A helix-borne tryptophan is the most distinctive residue of this site on a DUF4242 domain-containing protein from Gammaproteobacteria incertae sedis. The binder was a 120-residue nanobody, numbered sequentially along its chain, as was the target. All structures and binding outcomes were computed, and none was measured.

Target: MYVAIRHEISDSNAFWEKASSFVIPPDIKLLYSFPNQDGAKGNCLWEAESVAAVKKFVEGNLGQFSINEYYEVNPNNSIGIQ

Starting nanobody: QVQLQESGGGLVQPGGSLRLSCAASGSIGGILSTGWYRQDPGKGRELVALIYFYGGTDYAGSVKGRFTISRDNAKNTVYLEMSSLKPEDTAVYYCNAKLFGRGYPPKEFWGQGTQVTVSS

Initially, the nanobody's CDR1 and CDR2 loops met the target helix bearing that tryptophan, W16, while CDR3 reached toward target F22, I24 and L30. Each round edited the baseline, the best nanobody so far.

## Round 1: Y52N

Y52N in CDR2 was predicted to impair binding severely. The tyrosine had rested against target N13 and E17, and the variant had no reliable pose, suggesting that asparagine was too small to cover this stretch of helix.

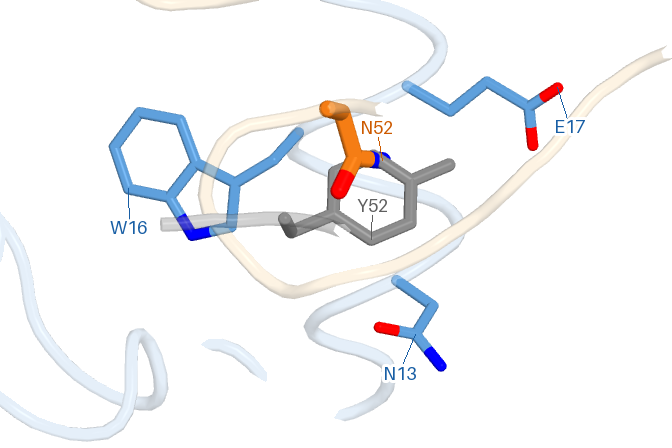
Y52N beside target N13, W16 and E17, with the old side chain gray, the new one orange and target residues blue. Each close-up shows one of several predicted models, with close polar atoms joined by dashes; only those that persist from model to model count as bonds in the text.

## Round 2: Y54F/Y104F

The calculation strongly disfavored Y54F/Y104F. Y54 in CDR2 had hydrogen-bonded to target S12 and N13, and Y104 in CDR3 to the target A19 backbone. Both rings lost their hydroxyls and no dependable complex emerged, but neither edit could be blamed individually.

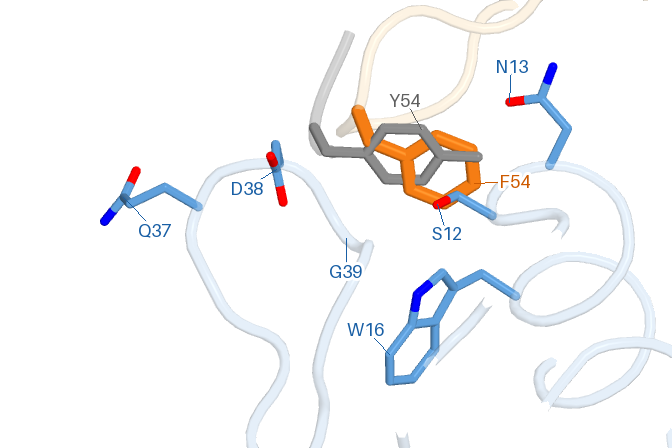
Y54F with target S12, N13, W16 and D38.

## Round 3: G56P

G56P in CDR2 was predicted to be highly deleterious. The glycine had only grazed target N13, so contacts did not explain the failure to dock convincingly. Proline may have forbidden a backbone conformation the loop needed.

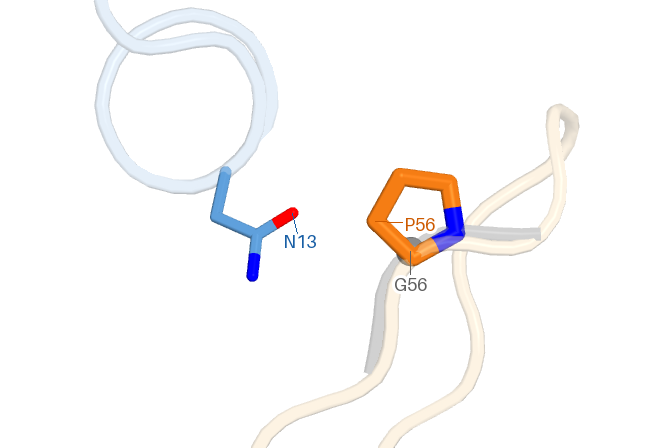
G56P near target N13, with the variant laid onto the earlier design's pose.

## Round 4: Y52F/Y54F/F100Y

A large loss of binding was predicted for Y52F/Y54F/F100Y. It removed hydroxyls from the CDR2 rings flanking target N13 and added one to the CDR3 ring against target S33. With the pose uncertain, the effects could not be separated.

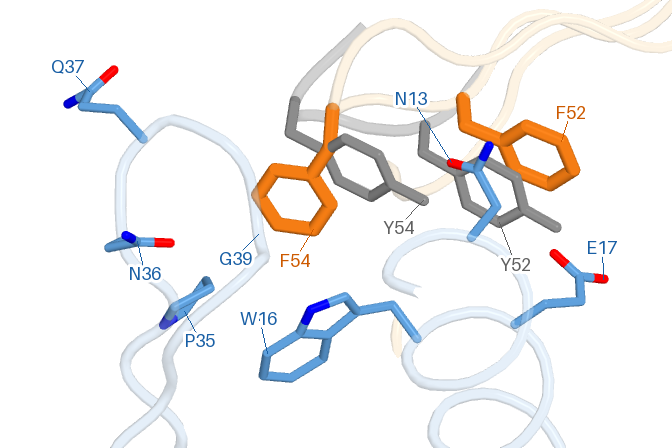
Y52F and Y54F with target N13, W16, E17 and G39.

## Round 5: L32I/Y104E

L32I/Y104E was predicted to improve binding and became the baseline. In CDR1, I32 preserved leucine's packing on target W16 and S20. E104 gave up tyrosine's hydrogen bond to target A19 and packing on F22 and I24, and only brushed L30. However, binder G103 gained a backbone-to-backbone hydrogen bond with target L30, while binder K98 and P106 added packing on target S20 and F22, respectively. Removing the ring may have let CDR3 settle closer, although neither edit was tested alone.

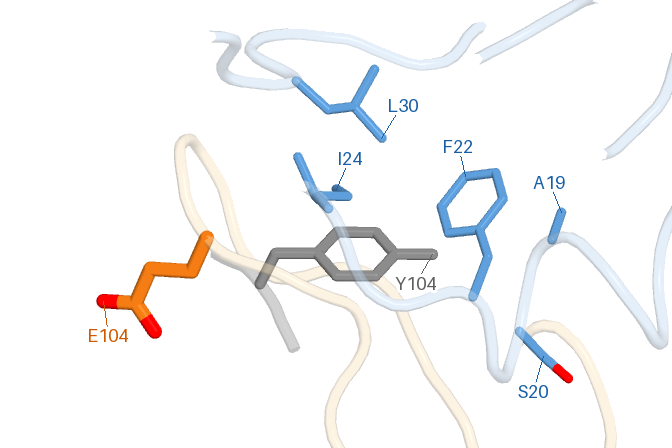
Y104E with target A19, F22, I24 and L30.

## Round 6: F53W/K98N/P106G

F53W/K98N/P106G was heavily disfavored by the calculation. F53 in CDR2 had fitted against target W16, P35 and G39. In CDR3, K98 had formed a salt bridge with target E17, and P106 had lain on target S20, F22 and I24. Added bulk, lost charge or a looser loop could each explain why no credible pose remained.

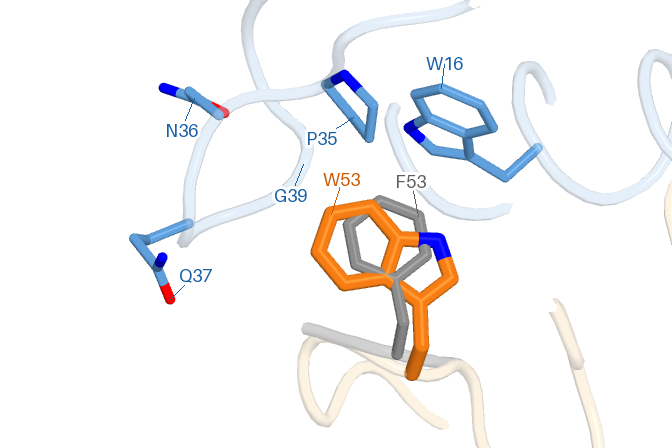
F53W with target W16, P35 and G39.

## Round 7: D58N/R102W/G103E

The prediction for D58N/R102W/G103E was impaired binding. N58 in CDR2 retained a hydrogen bond to target N13. In CDR3, W102 packed on target L30 in place of arginine's hydrogen bond to target Y32, and E103 lost glycine's backbone pairing with L30. Binder Y52 also lost its bond to the target N13 backbone. New packing elsewhere apparently did not compensate.

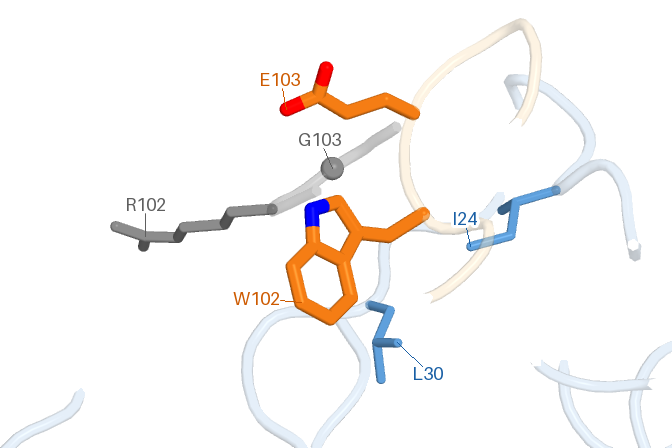
R102W and G103E near target I24 and L30, with the old binder laid onto the new pose.

## Round 8: I32L/T34E

I32L/T34E in CDR1 was predicted to be very deleterious. No trustworthy pose was found. Leucine had already packed on target W16 and S20 in the starting design, so suspicion fell on T34E. Threonine had made no stable target contact, but a longer, charged replacement might have disturbed neighboring loops.

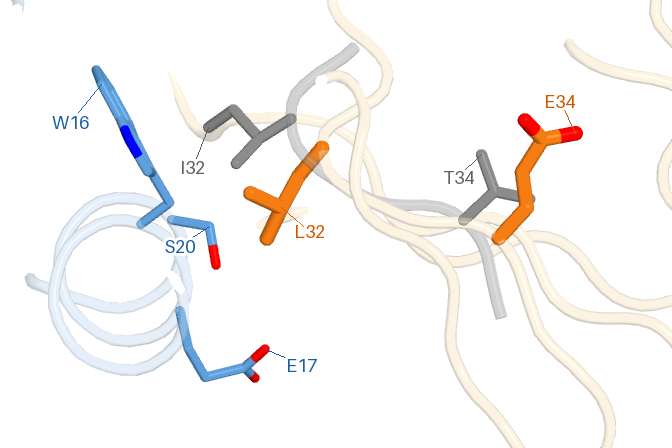
I32L and T34E near target W16, E17 and S20.

## Round 9: K98R

The calculation disfavored K98R. Arginine kept both the salt bridge with target E17 and the packing on target S20, so the contacts left the decline unexplained.

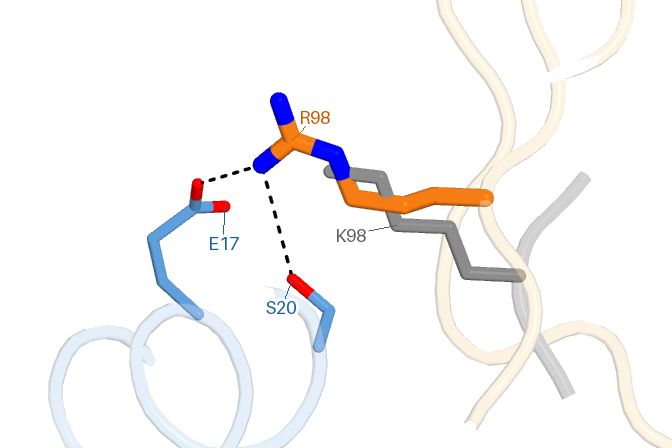
K98R with target E17 and S20.

## Round 10: Y52F

Y52F alone was predicted to impair binding. The ring still covered target N13, W16 and E17, but without a hydroxyl it lost the hydrogen bonds to E17 and the N13 backbone. Binder D58 also released target N13. This thinner polar network probably accounted for the cost.

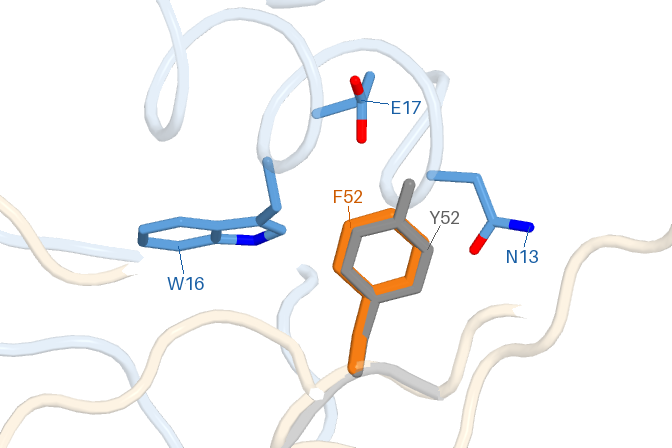
Y52F with target N13, W16 and E17.

## Round 11: Y54I

Predicted binding fell sharply with Y54I. Besides its hydrogen bonds, tyrosine had packed among target S12, W16, D38 and G39. The variant could not be placed reliably, perhaps because a short, branched side chain could not span the gap between helix and loop as a flat ring did.

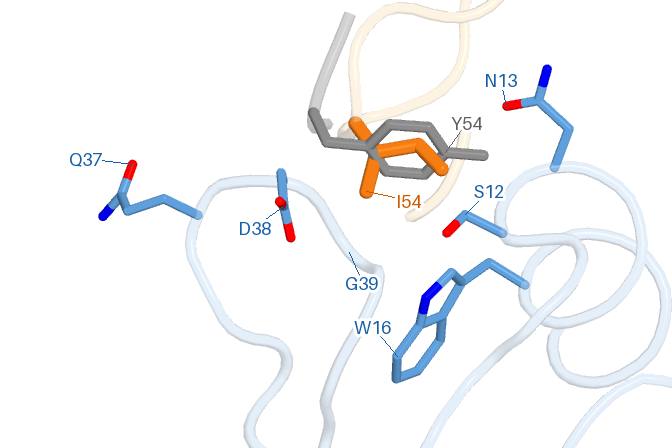
Y54I with target S12, W16, D38 and G39.

## Round 12: F100L

F100L was predicted to be deleterious. Phenylalanine had bridged target W16, A19, L30 and S33, whereas leucine reached only A19. Hydrophobicity without the ring's breadth seemed insufficient to join the helix to the neighboring strand.

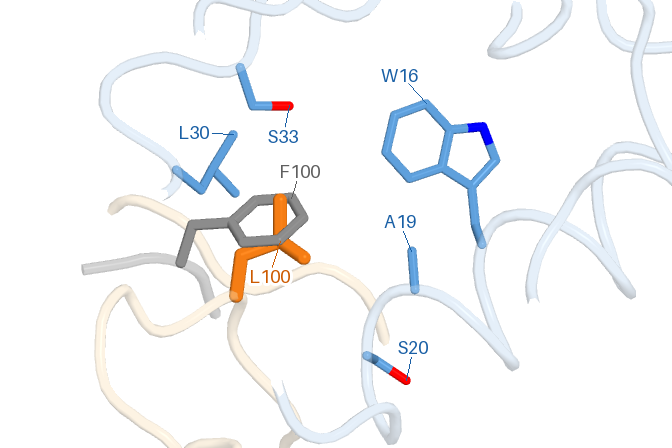
F100L with target W16, A19, L30 and S33.

## Round 13: Y52F/L99I/G101R

The calculation favored Y52F/L99I/G101R, which was carried forward. F52 again kept its packing and lost its hydrogen bonds, but this time binder D58 held on to target N13. In CDR3, position 99 stayed clear of the target, R101 only skimmed target L30, and R102 lost its bond to target Y32. These contacts did not explain the gain. Since Y52F alone had been disfavored, the CDR3 edits may have helped by shaping the loop.

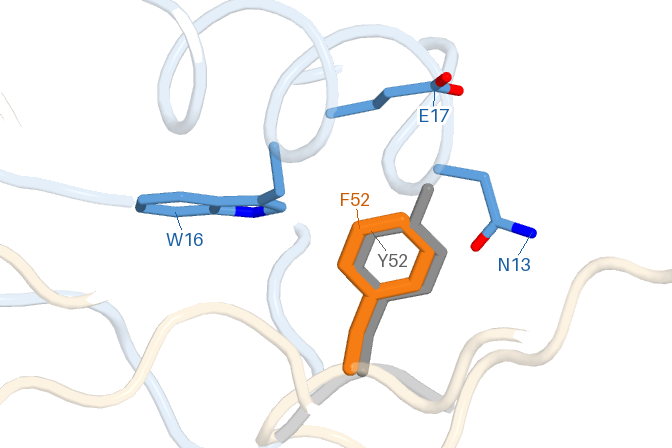
Y52F with target N13, W16 and E17.

## Round 14: P105N

P105N in CDR3 was predicted to be beneficial and joined the baseline. Proline had simply packed on target I24, whereas asparagine, whose amide can pair with exposed main-chain atoms, hydrogen-bonded to its backbone. Binder K98 also regained its salt bridge with target E17, which had lapsed in the previous baseline. Both bonds plausibly contributed.

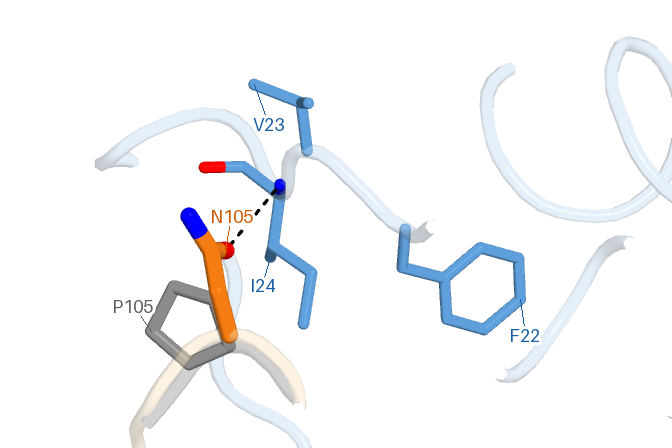
P105N with target F22, V23 and I24.

## Round 15: Y54N/G103D

Y54N/G103D was predicted to impair binding greatly. N54 hydrogen-bonded to target S12 and the D38 backbone but no longer touched N13, W16 or G39, and binder D58 lost its bond to target N13. D103 kept the backbone pairing with target L30 and added packing on K29. Loss of the ring was the likelier cause, consistent with Y54I.

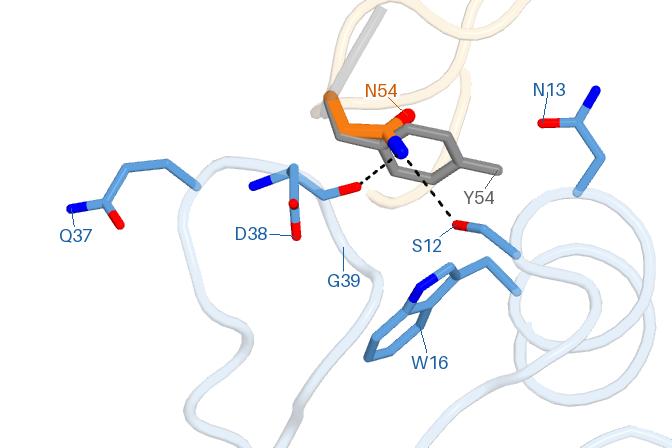
Y54N with target S12, N13, W16, D38 and G39.

## Round 16: Y54F/K98R

Y54F/K98R was predicted to be roughly neutral, and the baseline stood. F54 lost tyrosine's hydrogen bonds but packed on target S12, N13, W16, D38 and G39. R98 kept the salt bridge with target E17 and added a hydrogen bond to target S20. The ring at 54 thus appeared more important than its hydroxyl, although the edits may have offset each other.

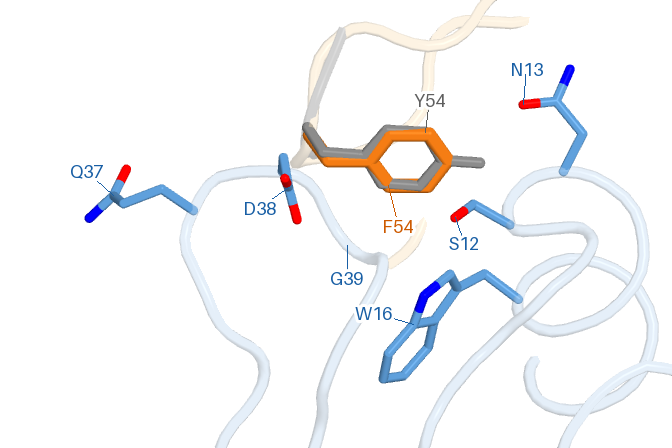
Y54F with target S12, N13, W16, D38 and G39.

## What the predictions favor

The best design came from round 14 and carried L32I/Y52F/L99I/G101R/Y104E/P105N. Its interface was modeled with confidence, and its predicted binding was far better than that of the starting nanobody.

Final nanobody: QVQLQESGGGLVQPGGSLRLSCAASGSIGGIISTGWYRQDPGKGRELVALIFFYGGTDYAGSVKGRFTISRDNAKNTVYLEMSSLKPEDTAVYYCNAKIFRRGENPKEFWGQGTQVTVSS

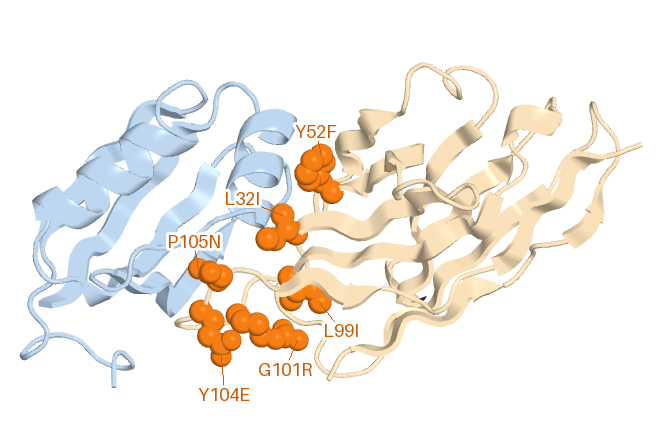
The final complex, with the target pale blue, the binder pale orange and side chains that differ from the start as orange spheres.

The predictions favored surrounding target W16 with hydrophobic binder side chains: I32 and aromatic rings at 52, 53, 54 and 100. Single edits supported the rings at 52, 54 and 100, where smaller replacements were disfavored. Tyrosine was the safer choice at 54, since phenylalanine was tolerated only alongside K98R.

Polar contacts framed this core. Binder Y54, D58 and the T57 backbone held target N13, and K98 paired with target E17, with lysine preferred to arginine when compared alone. CDR3 engaged the target's backbone, at L30 through G103 and at I24 through N105, while binder P106 covered target S20 and F22. A ring at 104 was dispensable in the design carrying I32.

Besides shrinking the core rings, the calculations argued against proline at binder position 56 and, less certainly because they came with other edits, against glutamate at 34 or 103.